A nanobody against a methyltransferase DNA-binding domain protein

The target was the methylated-DNA-[protein]-cysteine S-methyltransferase DNA binding domain-containing protein.

Target sequence: MDPTENQCDCTAAPSSPVSGSRATIEYVPVRTIATASQDVLDRVRAIPEGFVRTYGDLSPGAPRFTGTVLRTTTAEVPWWRVVRADGSLAKGARQRALLEAEGVPFAGARVDLRVARIPRDVEPA

Starting nanobody, numbered sequentially along the chain: EVQLVESGGGVVQPGGSLRLSCAASGFTISDANMYWYRQAAGIERELIASIMNSGKKLYVDSVKGRFTISRDNSENTMYLQMNSLRAEDTGLYYCASAVRDPSNPSTWNVYWGQGTLVTVSS

None of these binders was made or tested, so every structure and every effect on binding is a prediction.

The first round tried Ala98Ile in the binder's CDR3 loop, and by the model the variant was less likely to bind than the starting design, our baseline. Alanine had rested against the target's Pro105, and the larger isoleucine reached Val115 as well. Elsewhere, the binder's Asn33 gained a hydrogen bond to the target's backbone, but its Tyr37 and Asp61 lost theirs, and its Trp108 left the target's Val104. The branched side chain may have nudged the binder out of its seat. Alanine stayed.

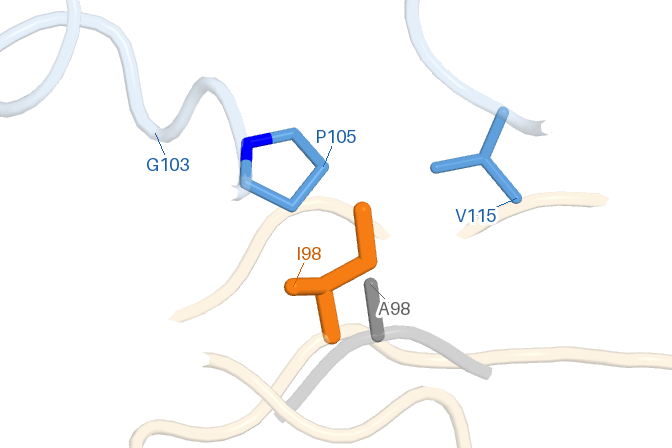
Ala98Ile, with the old side chain in gray, the new one in orange and the target's Gly103, Pro105 and Val115 in blue. Dashes in these pictures mark polar contacts in a single prediction; some don't hold up in repeat predictions, and the text doesn't count them.

Round two made Trp108Phe, also in CDR3, and the predicted chance of binding was about the same. Tryptophan had lain along the target's loop from Gly103 to Phe106. The smaller ring kept Gly103 and Pro105, and its backbone formed a hydrogen bond with that of the target's Phe106, while the binder's Asp61 lost its bond to the target's Glu123. Gains and losses seem to have balanced, and the baseline stood.

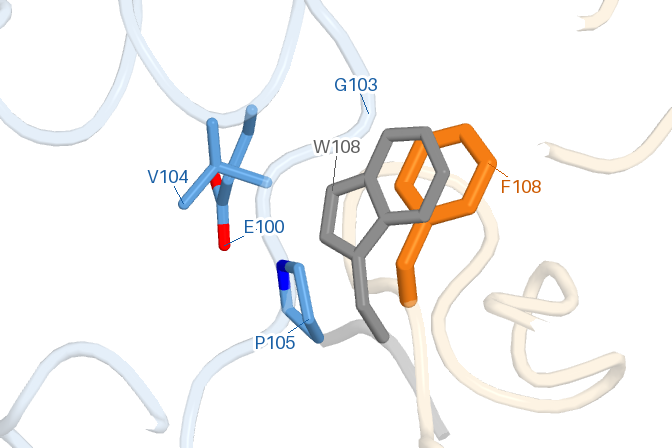
Trp108Phe beside the target's Glu100, Gly103, Val104 and Pro105, with the old binder laid onto the new pose.

Next came Tyr35Val in CDR1, which the model judged less likely to bind. Tyrosine had touched both Phe51 and Val115 of the target, hydrophobic residues far apart in sequence. The variant could not be placed reliably on the target, so its contacts were unknown, but valine was probably too short to span that gap. The swap was dropped.

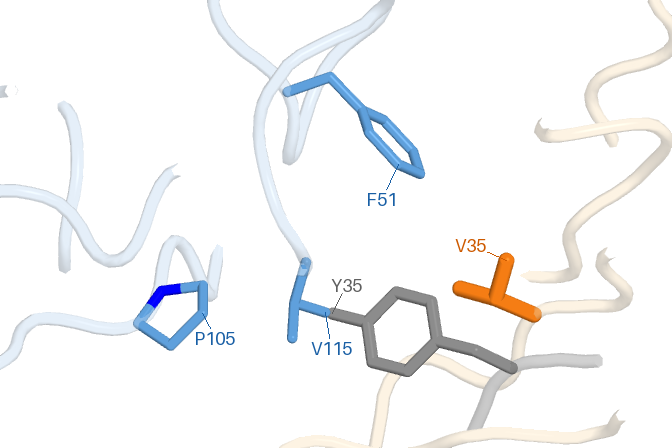
Tyr35Val with the target's Phe51, Pro105 and Val115.

With Trp108Met in round four, the binder was about as likely to bind as before, by the model. Like phenylalanine, methionine held on to the target's Gly103 and Pro105. The rest of the interface shifted, with the binder's Asn33 and Ser50 gaining contacts while its Tyr37, Leu58 and Val60 lost some. Position 108 apparently did not require an aromatic ring, but the baseline kept tryptophan.

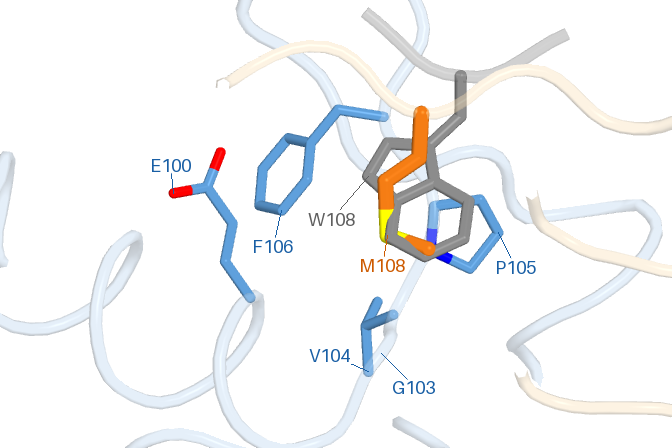
Trp108Met with the target's Glu100 and the stretch from Gly103 to Phe106.

Round five tried Ala98Met, and the model rated binding far less likely. In place of alanine's contact with the target's Pro105, there was no dependable structure to inspect. Since both branched isoleucine and flexible methionine had fared worse, the simplest inference was that this spot had little room. Alanine again stayed.

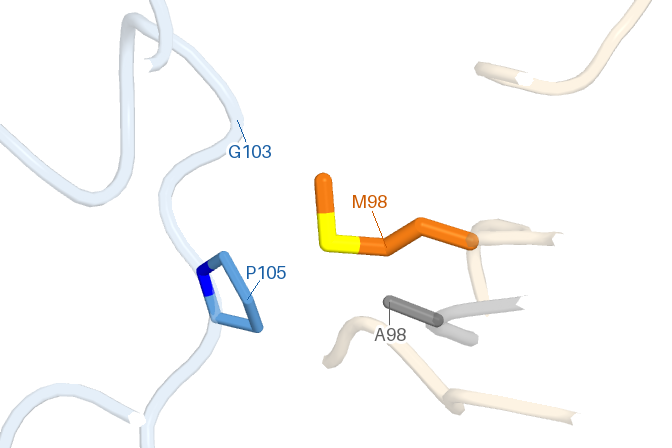
Ala98Met near the target's Gly103 and Pro105.

In CDR2, Leu58Arg made the nanobody far less likely to bind, according to the model, and was set aside. Leucine had nestled among the target's Pro48, Phe51, Ile118 and Val122, a thoroughly nonpolar patch. The arginine variant's position on the target was uncertain. Burying a charge there would presumably strip it of water without offering a partner in return.

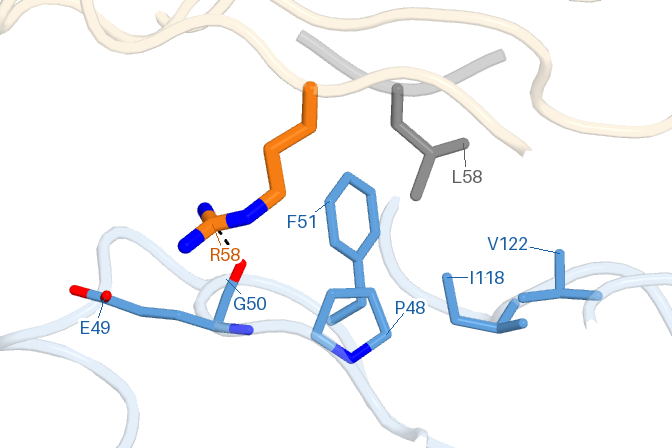
Leu58Arg among the target's Pro48, Phe51, Ile118 and Val122.

Round seven returned to CDR3 with Val110Lys, and the predicted likelihood of binding fell sharply. Valine had made a hydrophobic contact with the target's Val115, whereas lysine yielded no trustworthy arrangement of the complex. A long, charged side chain was probably a poor substitute for a compact, greasy one, and the baseline kept valine.

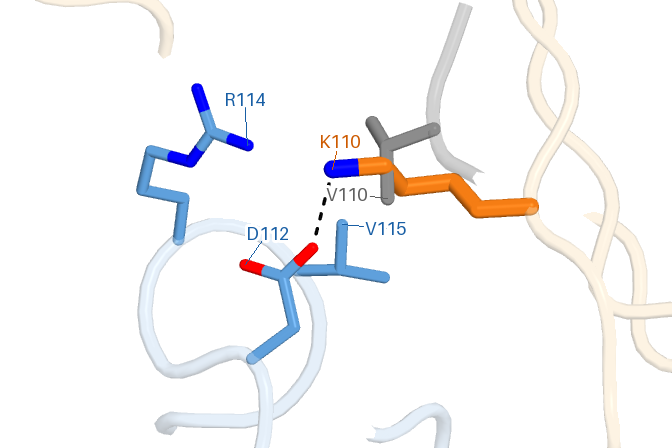
Val110Lys near the target's Asp112, Arg114 and Val115.

Arg100Thr, in the same loop, left the design neither more nor less likely to bind, by the model. The binder's arginine had only grazed the target's helical Glu100, and threonine made no lasting contact. The binder's Asp61 also came away from the target's Glu123. Despite their opposite charges, the arginine and Glu100 seem to have contributed little in this design. The swap was not kept.

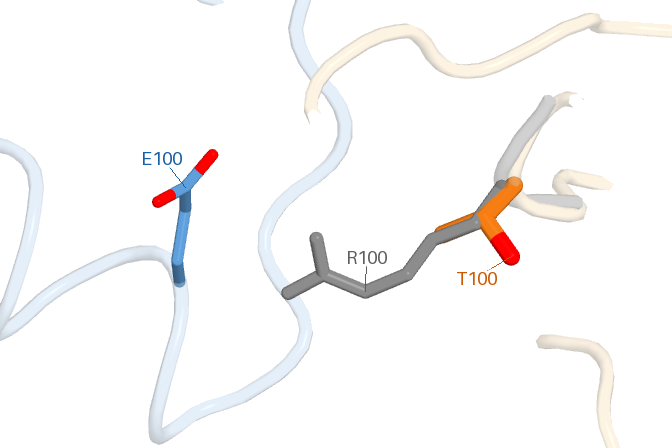
The binder's Arg100Thr swap with the target's Glu100.

Round nine made Ser106Ala in CDR3, and the modelled chance of binding held about level. Serine's backbone had formed a hydrogen bond with the target's Arg96, which alanine only brushed. The binder's Lys57 and Tyr59 picked up the target's terminal Ala125, while its Asp61 let go of Glu123. These looked like interchangeable contacts, and serine remained.

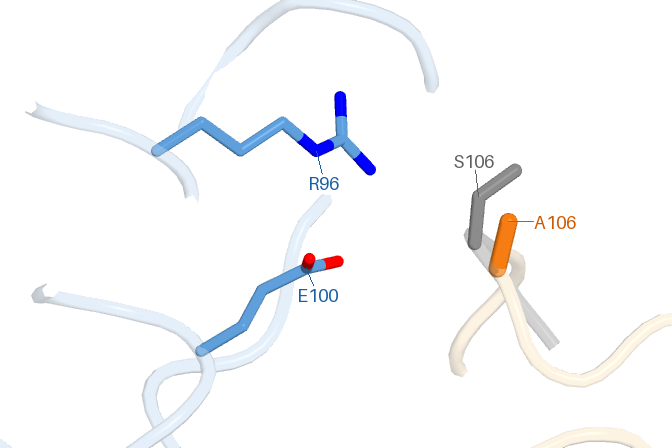
Ser106Ala with the target's Arg96 and Glu100.

Then came Ser50Ile in CDR2, and this variant was less likely to bind, by the model. Serine had sat just within reach of the target's Phe51. A hydrophobic replacement might seem a natural partner for that ring, but the predicted complex was too uncertain to read. With the binder's Tyr35, Leu47, Met52 and Leu58 already gathered around Phe51, isoleucine may have crowded them. Serine stayed.

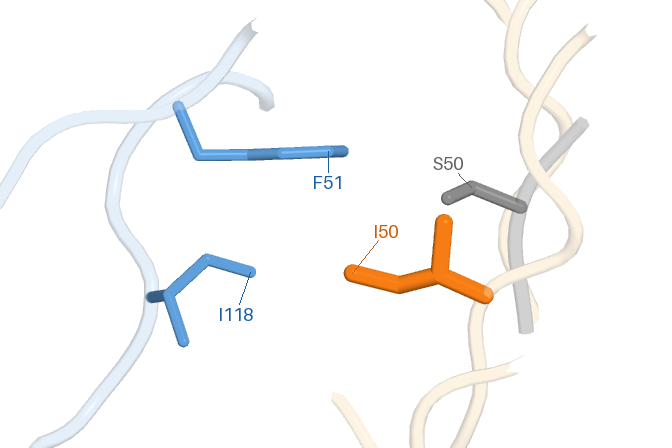
Ser50Ile beside the target's Phe51 and Ile118.

Round eleven tried Val110Arg, which the model found far less likely to bind. As with lysine, no reliable placement emerged to show what became of the contact with the target's Val115. The target's acidic Asp112 lay nearby, but so did its Arg114, and neither basic side chain was tolerated. Charge, length or both could have been responsible. The starting design was still the baseline.

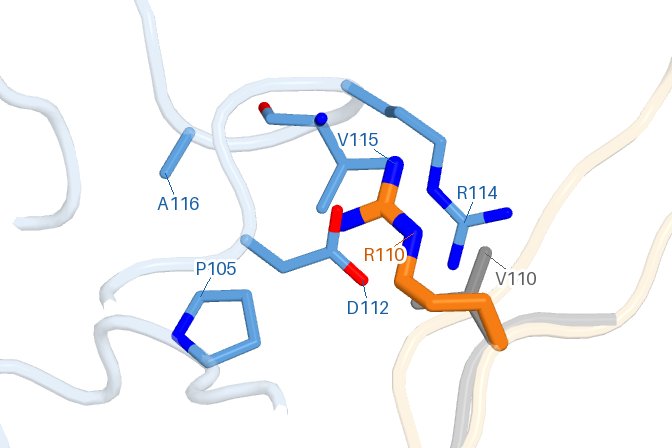
Val110Arg, laid onto the earlier design's pose, with the target's Pro105, Asp112, Arg114, Val115 and Ala116.

One position earlier in CDR3, Asn109Val made the design more likely to bind, by the model, and it became the new baseline. Neither asparagine nor valine kept any regular contact with the target, so direct contacts did not explain the result. Elsewhere, the binder's Asn33 gained a hydrogen bond to the backbone of the target's Glu102 and settled against Gly103, and the binder's Met52 reached the target's Glu49. The binder's Tyr37 and Asp61 lost their hydrogen bonds. Valine favors an extended backbone and may have steadied the loop, though that was conjecture.

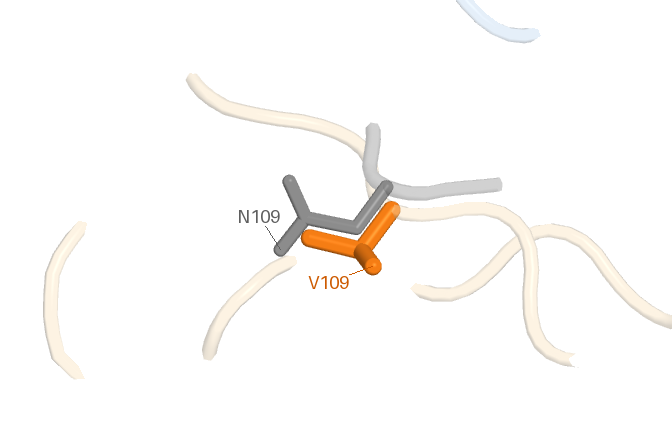
Asn109Val, with no target residue close enough to be drawn.

On that background, round thirteen made Trp108Arg, and the predicted likelihood of binding rose. In this baseline, tryptophan had formed a hydrogen bond with the target's Glu100 and lain against it, Gly103, Pro105 and Phe106. Arginine leaned only on Gly103 and paired backbone to backbone with Phe106. Next door, however, the binder's Thr107 gained hydrogen bonds to the target's Arg96 and Glu100, and the binder's Val110 reached Pro105, although its Arg100 lost a salt bridge with the target's Glu100. Replacing the bulky ring with arginine may have let these neighbors fit better. The swap was carried forward.

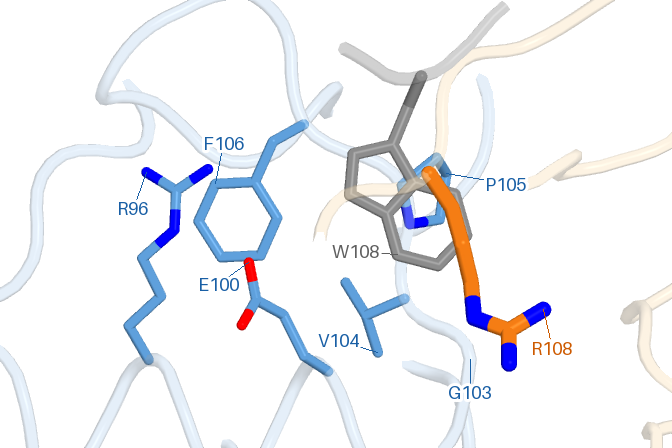
Trp108Arg with the target's Arg96, Glu100 and the stretch from Gly103 to Phe106.

Arg108Leu followed, and the model made it less likely to bind than the new baseline. Leucine touched more of the target, covering Glu100, Gly103, Val104 and Pro105, and it kept the backbone bond with Phe106. Yet the binder's Thr107 lost its hydrogen bond to the target's Glu100. Together with the neutral phenylalanine and methionine swaps, this suggested that the extent of packing at position 108 mattered less than the effect on its neighbors. Arginine stayed.

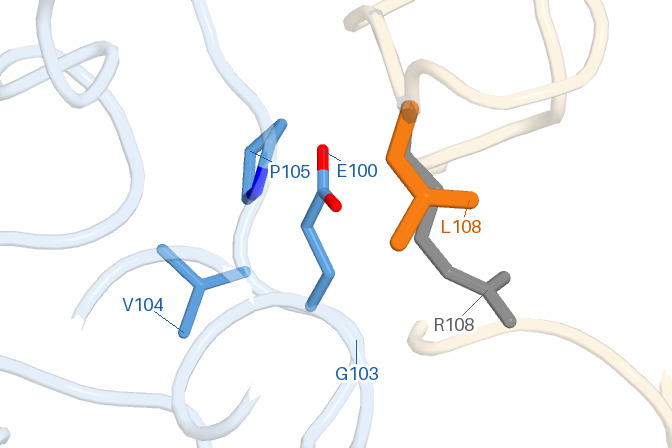
Arg108Leu with the target's Glu100, Gly103, Val104 and Pro105.

Round fifteen made Asn53Arg in CDR2, and by the model the binder was more likely to bind. Asparagine had found no steady partner, whereas the longer arginine formed a hydrogen bond with the backbone of the target's Ala101. That residue lay near the C-terminal end of a helix, where free carbonyls and the flanking Glu100 and Glu102 would plausibly welcome a positive hydrogen-bond donor. This swap was kept.

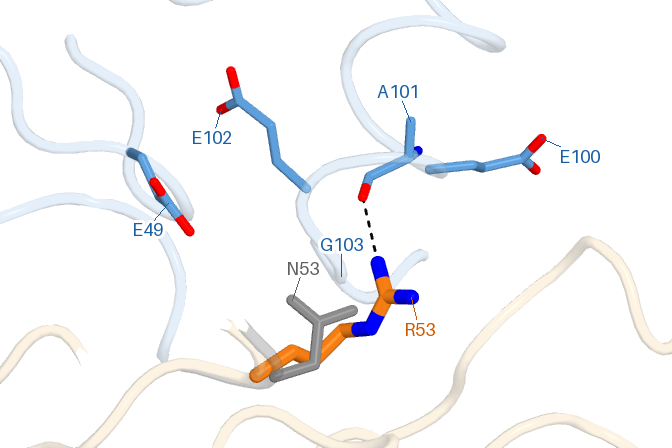
Asn53Arg with the target's Glu49, Glu100, Ala101, Glu102 and Gly103.

The best design of the series was therefore Asn53Arg/Trp108Arg/Asn109Val. By the model, it was far more likely to bind than the starting nanobody, and its interface was predicted with confidence.

Final sequence: EVQLVESGGGVVQPGGSLRLSCAASGFTISDANMYWYRQAAGIERELIASIMRSGKKLYVDSVKGRFTISRDNSENTMYLQMNSLRAEDTGLYYCASAVRDPSNPSTRVVYWGQGTLVTVSS

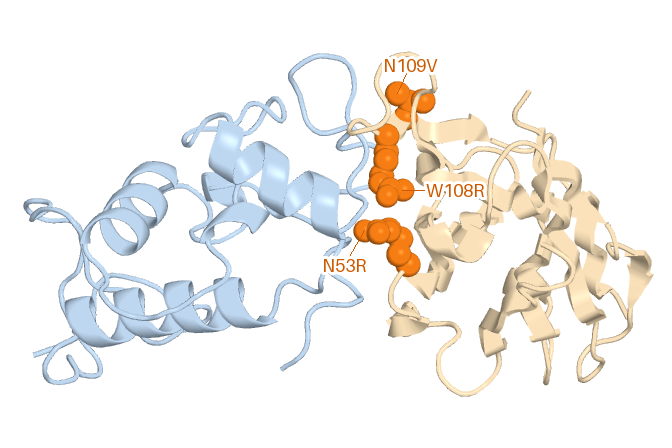
The whole final complex, with the target in pale blue, the binder in pale orange and the side chains of Asn53Arg/Trp108Arg/Asn109Val as orange spheres.

So what did this target want from a binder? The predictions favored, first, a close nonpolar fit over its loops. That meant the binder's Leu58 in the patch around the target's Phe51, an aromatic Tyr35 bridging Phe51 and Val115, and a compact Val110 against Val115 and Pro105. They also favored keeping the binder's Ala98 and Ser50 small.

Around that core, the predictions favored polar links to the target's helix, from the binder's Arg53 to the Ala101 backbone and from its Thr107 to Arg96 and Glu100, though Thr107 itself was never varied. Binder position 108 tolerated several side chains, with arginine preferred to tryptophan or leucine, and valine at 109 seemed to help indirectly. The things to avoid, by the model, were long positive side chains at binder positions 58 and 110, added bulk at 50 and 98, and a short side chain in place of the ring at 35.